# A minibinder against a helical surface of an RNA polymerase sigma factor

The surface this binder covers is a patch of aromatic and leucine side chains, presented by helices and bordered by glutamines, arginines and a cluster of acidic residues. It belongs to an RNA polymerase sigma factor from the Terrabacteria group. Every structure described here, like the effect of every substitution, is computed rather than measured.

The target sequence: MAMTPFQQVLDAHRDLVWRVCVAAAGRNDADDCFQETWLAALRAYPRLDDGANVRAWLVTIAQRKAIDAHRGRARRPVAAGELPDAPAPARPESDDGLWDAVRALPPGQRAAITLRYAGDLRPREVAQALGISDEAARRRIADGLKSLRLEVQPT

The starting binder, of 69 residues: MKKRLKEKLEEFVEEHAENVEDLVEDLEELIKAESLEEFFEAMKKALKGNRDKFLKMLSFLYNFLQSMQ

Structure prediction before any mutation:
């Protein structure tokens, strides 16, 4: 059986991978996340099963690389005069502020919302990406949406 | 005698120098790379912020490595 040419995978999913990297890592880290995602994909693609869900596979890598980008910053020795990254300030009301609010969610809810809506994964695919049950994935998505609705809903 | 990944990367840069020069301004760090990890770090630095050129380079590299095996 022939694999889809890697060029086609790049062309078909470049915007998806970028969207997930921006959502999960933020604009400042998105370029590194994007590059690391595709480098990991390059290494793993020859062994990917012919029937694999390539879209979900790439989104899963991108989410993991966003976590690694954050950990890389935290692991880097703090030189004299270098400070850790500050938390994001209070949310703005724009669409960019929505993803800032998502990044402020508890880690499980943040990951599920990012995969579901930035990654456009079905809940079953979110469950597979996170290594949790379908029910747990749906609960994290619902809880994340509830948290976001309370934050952005005017009353 | 097994062909090492480092040798393949050197062949890639040498055989595709004109295409690689179109994508990166300075080949020096790519040529100096002694491992895949060093090559990837050089690519990341050289193409930071240019997603189109990064993906084009990645496509060339993947196809080259597959054609050598």
């Amino acid at each position: 059986m022939a694999m889809t040419p890697f060029q086609q995978v790049l062309d078909a999913h470049r915007d998806l991978v970028w969207r997930v990297c921006v959502a999960a890592a933020g604009r400042n880290d998105a370029d590194d996340c994007f590059q690391e995602t595709w480098l990991a994909a390059l290494r793993a693609y020859p062994r990917l099963d012919d029937g694999a869900n390539v879209r979900a596979w790439l989104v899963t890598i991108a989410q993991r690389k966003a976590i690694d980008a954050h950990r890389g910053r935290a692991r880097r020795p703090v030189a004299a005069g270098e400070l850790p990254d500050a938390p994001a300030p209070a949310r703005p009301e724009s669409d960019d502020g929505l993803w800032d609010a998502v990044r402020a969610l508890p880690p499980g809810q943040r990951a599920a919302i990012t995969l579901r809506y930035a990654g456009d994964l079905r809940p079953r695919e979110v469950a597979q990406a996170l290594g949790i049950s379908d029910e747990a994935a749906r609960r994290r998505i619902a809880d994340g949406l509830k948290s976001l609705r309370l934050e952005v809903q005017p009353t | 005698m097994k062909k090492r990944l480092k040798e393949k990367l050197e062949e890639f840069v040498e055989e595709h120098a004109e295409n690689v020069e179109d994508l990166v301004e300075d080949l020096e760090e790519l040529i100096k790379a002694e491992s895949l990890e060093e090559f990837f770090e050089a690519m990341k630095k050289a193409l930071k912020g240019n997603r189109d050129k990064f993906l084009k380079m990645l496509s060339f590299l993947y196809n080259f490595l597959q054609s050598m095996q």

The binder uses its third and fourth helices to cover the target's hydrophobic F6, F34, W38, L39 and L42. Beside these lie the target's acidic D31, D32 and E36 and its basic R14 and R43. Each step alters the running best, initially the starting design, and is compared with it.

## Step 1: K44G, L47F and D52L

With K44G, L47F and D52L, the design ranks far lower and is set aside. The binder's K44 forms salt bridges with target D32 and E36, and its D52 forms one with target R14. Neither replacement can pair with a charge, and glycine may also loosen helix 3. These are inferences, since the variant cannot be placed reliably on the target.

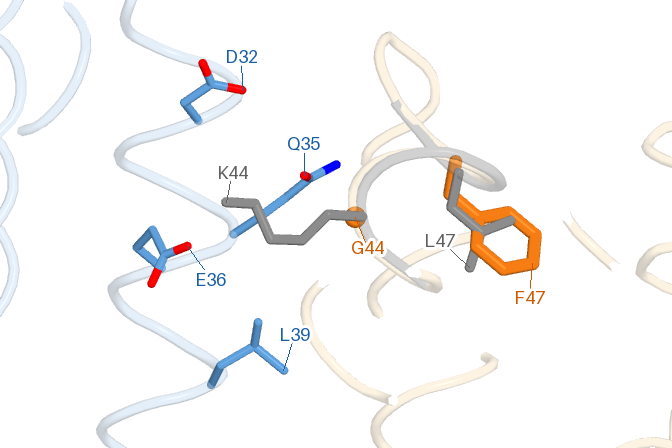
K44G and L47F near target D32, Q35, E36 and L39, with old side chains in gray, new ones in orange and target residues in blue. The close-ups each come from a single predicted structure, whose polar contacts are dashed; the description keeps to bonds found in a majority of the models.

## Step 2: K48N and R51L

The predicted effect of K48N with R51L is strongly negative, so the starting design stays. The binder's R51 lies against target W18 and F34, while K48, in a loop, grazes target Q35. The variant has no dependable modelled position, but removing two positive charges near an acidic cluster is plausibly costly.

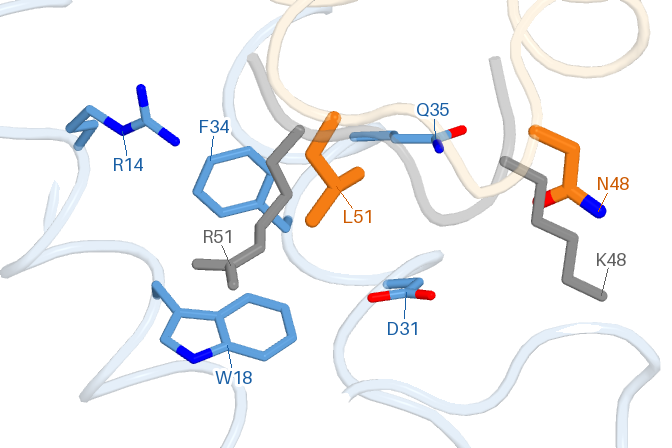
R51L and K48N beside target W18, D31, F34 and Q35.

## Step 3: L58M, S59M and Y62V

Together, L58M, S59M and Y62V are expected to reduce affinity greatly, and none is kept. In helix 4, M58 trades target F6 for L39, and M59 exchanges a hydrogen bond to target Q7 for packing against Q7 and L10. V62 touches target F6 and Q7 but gives up L42, Y45 and P46. The binder's L55 also leaves target W38, suggesting a shifted helix for which new hydrogen bonds elsewhere do not compensate.

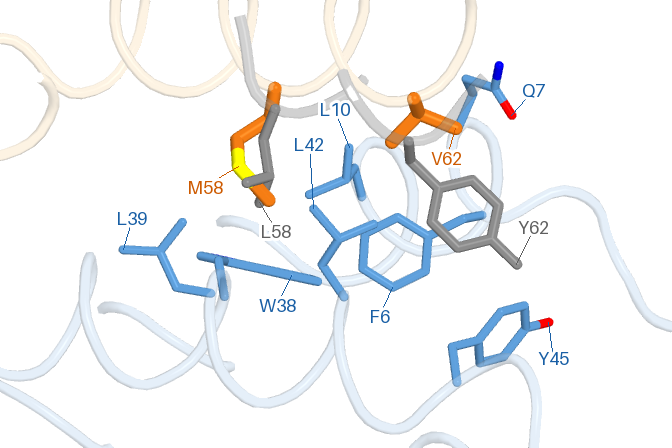
L58M and Y62V among target F6, Q7, W38, L39 and L42.

## Step 4: E37D and Y62W

Substitutions E37D and Y62W leave the ranking about the same and are not carried forward. The shorter acid in helix 3 still pairs with target R43, and tryptophan covers target F6, L42, Y45 and P46 as tyrosine does. Both preserve the existing chemistry, which probably explains the tolerance.

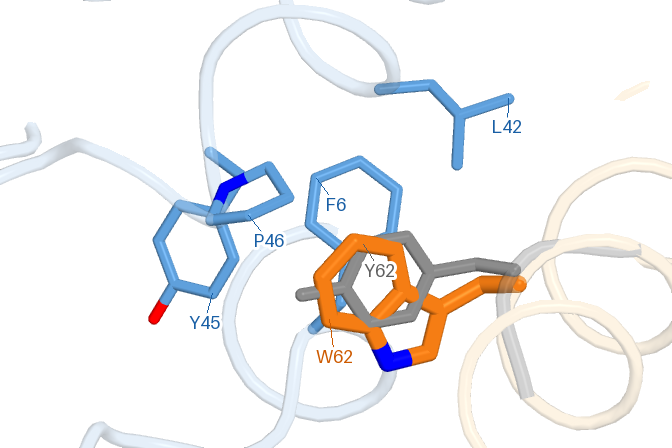
Y62W against target F6, L42, Y45 and P46.

## Step 5: L58V and S59N

The pair L58V and S59N is expected to enhance affinity, and this variant becomes the running best. The smaller V58 keeps target F6 and L42 but releases W38. N59 rests against target Q7 and L10, where serine offers a hydrogen bond to Q7. Farther along helix 4, the binder's L61 now meets target L42 and its Q66 meets target P46. The helix may be seated better, though neither substitution can be credited alone.

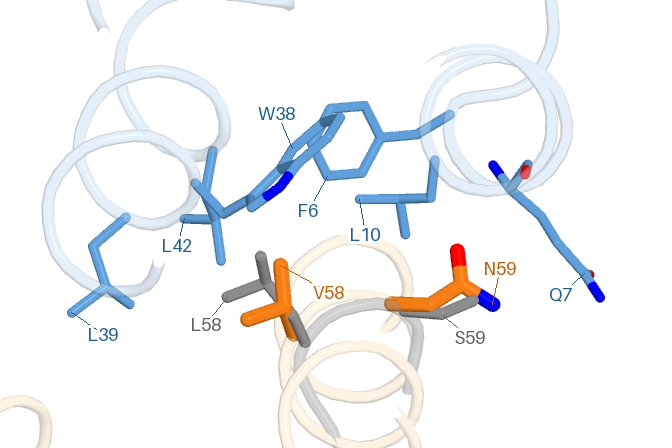
L58V and S59N with target F6, Q7, L10, W38 and L42.

## Step 6: F40Y and F54W

Introducing F40Y and F54W has little predicted effect, and the running best stands. Y40 retains target L39 but loses R43, while W54 adds target F34 to the contacts with Q35 and L39. Both sites seem to have room for a larger aromatic side chain, with no net benefit from the pair.

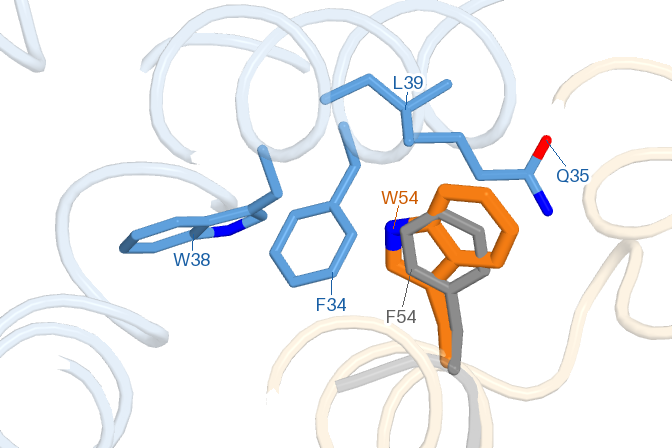
F54W beside target F34, Q35, W38 and L39.

## Step 7: F40M and L55F

A binder carrying F40M and L55F is less likely to bind, by the model, and is dropped. M40 keeps target L39 and R43, and F55 adds target L10 to R14, F34 and W38. The binder's R51 even gains a salt bridge to target D31, although its Q66 leaves target P46. These contacts do not readily explain the decline.

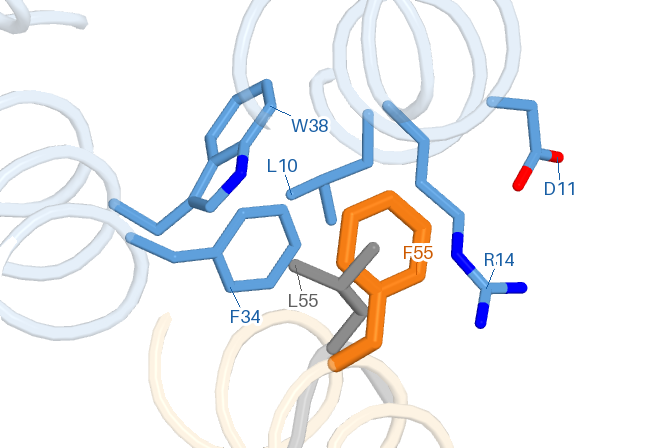
L55F among target L10, R14, F34 and W38.

## Step 8: D52W and L61F

Predicted affinity holds about level with D52W and L61F, which are not adopted. Tryptophan gives up the salt bridge to target R14 and finds no lasting partner, while F61 meets target L42 as leucine does. The bridge therefore appears dispensable, unless the new phenylalanine offsets its loss.

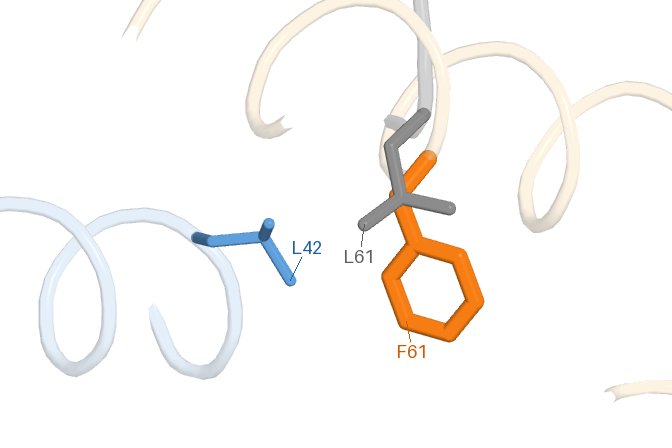
L61F next to target L42.

## Step 9: E41P and R51Y

The variant with E41P and R51Y ranks lower and is discarded. Proline removes an acid that sits unfavorably near target E36, but it may distort helix 3. Tyrosine only brushes target R14, W18 and F34, whereas arginine lies against both aromatic rings. Either cost could outweigh the relief from repulsion.

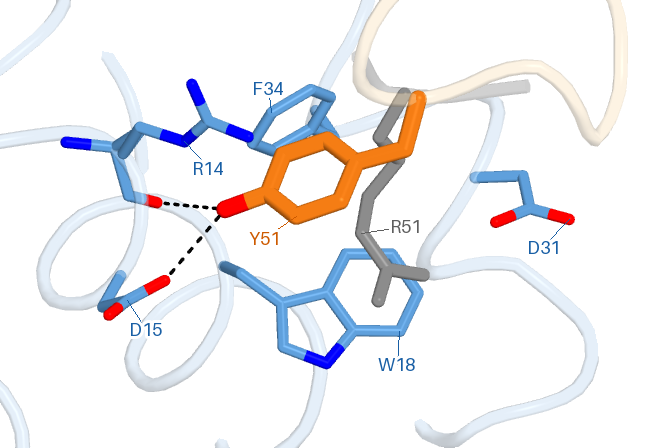
R51Y near target R14, W18 and F34.

## Step 10: F40Y and K48M

For F40Y with K48M, the predicted effect is roughly neutral, leaving the running best in place. Y40 holds both target L39 and R43 this time. In the loop, methionine settles against target D31 and Q35, where lysine makes only a glancing contact with Q35. The charge at binder position 48 seems unnecessary, which points to R51L as the likelier problem in step 2.

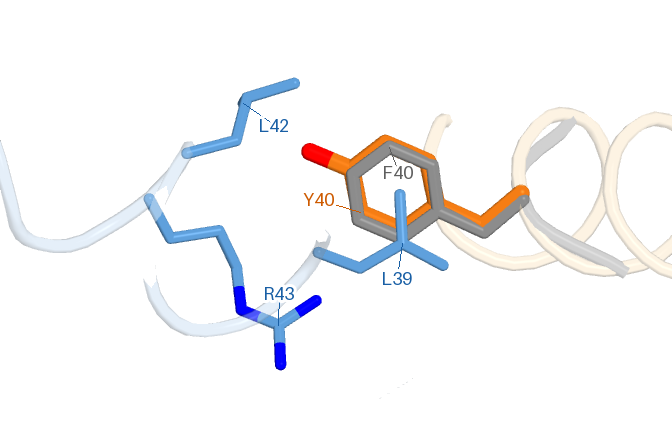
F40Y beside target L39, L42 and R43.

## Step 11: K44E and R51D

The charge reversals K44E and R51D make the design far less likely to bind, by the model, and are rejected. E44 loses the salt bridges to target D32 and E36 and the backbone hydrogen bond with Q35. It now places an acid near target E36, while D51 leaves target W18 and places another near D31. Repulsion from the acidic cluster is the natural inference.

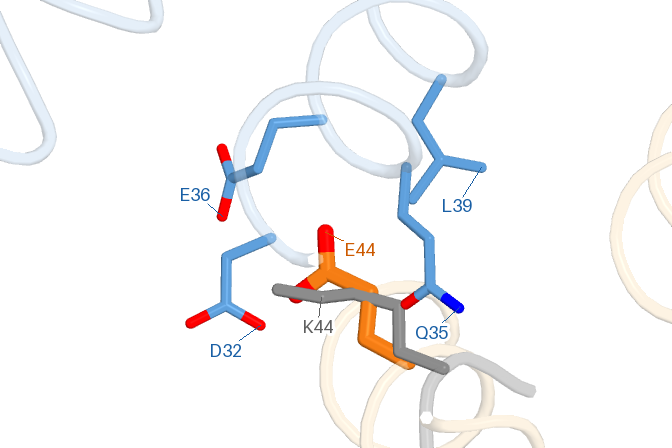
K44E facing target D32, Q35, E36 and L39.

## Step 12: F40Y, F54W and L65F

Combining F40Y, F54W and L65F yields a design that ranks about equally, so none is retained. Y40 preserves the contacts with target L39 and R43, and W54 again reaches target F34. F65 makes fuller contact with target L42 than leucine does. As in step 6, extra aromatic bulk fits without an evident advantage.

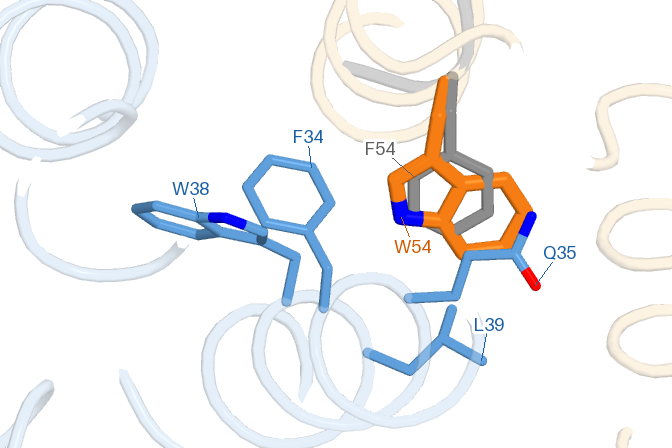
F54W with target F34, Q35, W38 and L39.

## Step 13: M43K and L47E

A large reduction in affinity is expected from M43K and L47E, and the running best is unchanged. The original helix 3 residues only skim target L39 and Q35, respectively, and their replacements add no firm contact. Their neighbors suffer, however: the binder's F40 loses target R43, and its K44 loses the bridge to target D32 and the hydrogen bond with Q35. Charges at these hydrophobic positions may disturb how the helix sits.

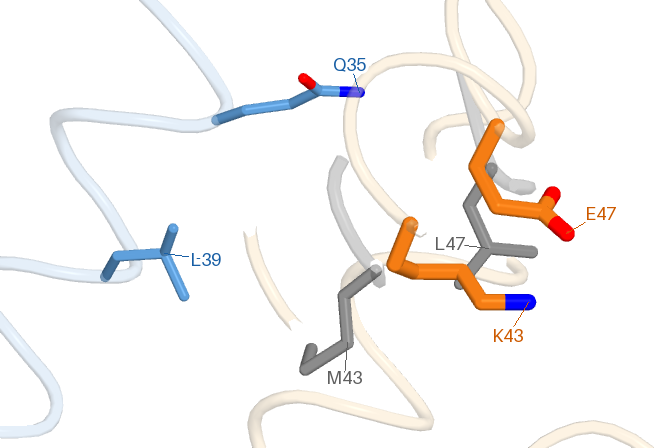
L47E and M43K near target Q35 and L39.

## Step 14: L36I, F40A and F54L

The design ranks far lower with L36I, F40A and F54L, which are abandoned. I36 comes just within reach of target R43, while A40 loses that residue and scarcely meets L39. L54 moves off target L39 toward F34, and the binder's K44 loses its bridge to target D32. Withdrawing two rings from around target L39 is a plausible cause, even though the binder's M43 moves in against it.

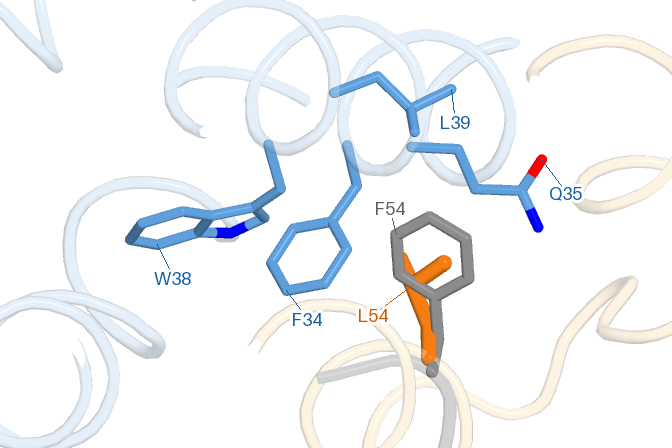
F54L among target F34, Q35, W38 and L39.

## Step 15: F54I, L55A and Q66E

F54I, L55A and Q66E have a sharply negative predicted effect and are not kept. In the running best, F54 covers target Q35 and L39, L55 meets target R14, F34 and W38, and Q66 touches target P46. No trustworthy arrangement emerges for the variant. Smaller side chains at 54 and 55 may leave too little hydrophobic surface to anchor helix 4.

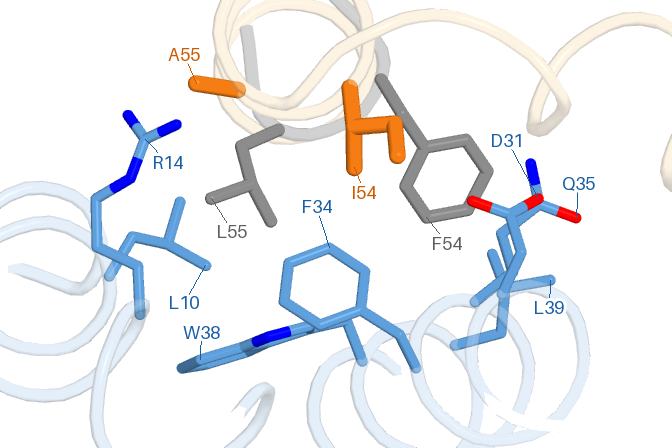
F54I and L55A laid onto the earlier design's pose, near target R14, F34, Q35, W38 and L39.

## Step 16: R51A and F54N

By the model, R51A with F54N is much less likely to bind, so the running best remains. Again the variant's position is uncertain. Alanine is presumably too short to replace arginine against target W18 and F34, and polar asparagine is a poor substitute for a phenyl ring against target L39.

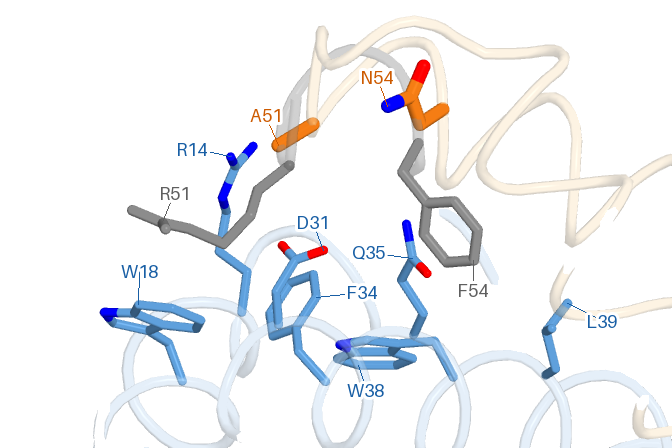
R51A and F54N superimposed on the earlier design's pose, beside target W18, F34, Q35 and L39.

## Step 17: R51K and D52G

The ranking hardly moves with R51K and D52G, and neither is taken forward. Lysine lies against target W18 and F34 as arginine does, suggesting that a long, positively charged side chain is what this site needs. Glycine forfeits the salt bridge to target R14, supporting the inference from step 8 that it contributes little.

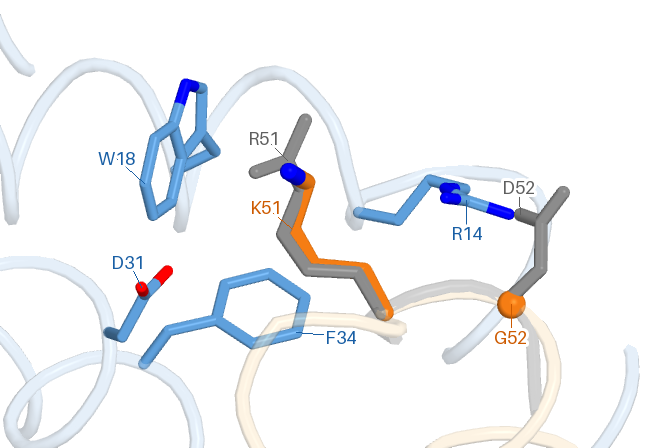
R51K and D52G near target R14, W18, D31 and F34.

## Step 18: V20I, L61M and Y62H

The predicted effect of V20I, L61M and Y62H is positive, and all three enter the running best. Position 20, in helix 1, has no stable target contact before or after. M61 eases away from target L42, and H62 keeps target F6 and L42 while releasing Y45 and P46. The binder's Q66 also leaves target P46, but its F40 and L65 both gain contact with L42. A closer fit around that leucine may be responsible, though the substitutions are not tested separately.

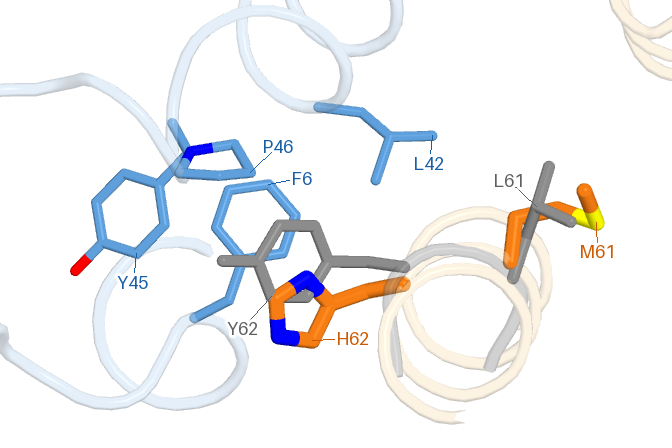
Y62H and L61M beside target F6, L42, Y45 and P46.

## Step 19: F40H and L55F

With F40H and L55F, expected affinity falls steeply, and the pair is rejected. The binder's F40 spans target L39, L42 and R43, and its L55 sits against target R14, F34 and W38; the variant gives no reliable complex to compare. Histidine may be too polar for position 40. L55F also appears in the lower-ranked variant of step 7, so it may share the blame.

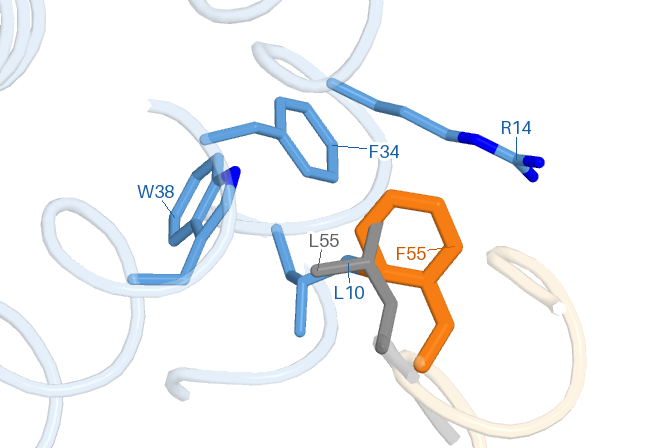
L55F with target L10, R14, F34 and W38.

## The final design

The best design overall comes from step 18. It carries V20I, L58V, S59N, L61M and Y62H, ranks far higher than the start, and has a confidently predicted interface.

Its sequence: MKKRLKEKLEEFVEEHAENIEDLVEDLEELIKAESLEEFFEAMKKALKGNRDKFLKMVNFMHNFLQSMQ

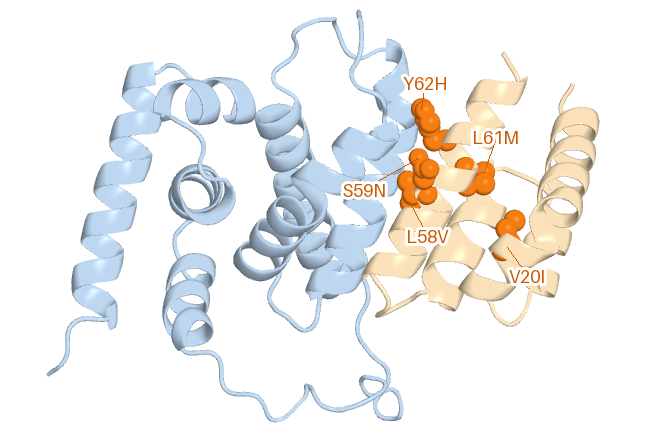
The whole final complex, with the target in pale blue, the binder in pale orange and side chains that differ from the start as orange spheres.

## What this target wants from a binder

The predictions favor positive charge beside the target's acidic cluster: lysine at binder position 44 to pair with target D32 and E36, and arginine or lysine at 51 to lie along target W18 and F34. They also favor a hydrophobic center, with phenylalanine or tyrosine at 40 and phenylalanine or tryptophan at 54 around target L39, and leucine at 55 against target F34 and W38.

Toward target F6 and L42, the preferred combination is fairly compact, with valine at binder position 58 and histidine at 62. Asparagine at 59 meets target Q7 and L10, and leucine at 65 adds cover over target L42. The substitutions here arrive in groups, so their individual worth is uncertain. The binder's charges at 48 and 52 appear optional.

The predictions disfavor acids at binder positions 44 and 51, charges introduced together at 43 and 47, and variants with small or strongly polar residues at 40, 54 or 55. Enlarging side chains to add contacts brings no predicted gain in itself.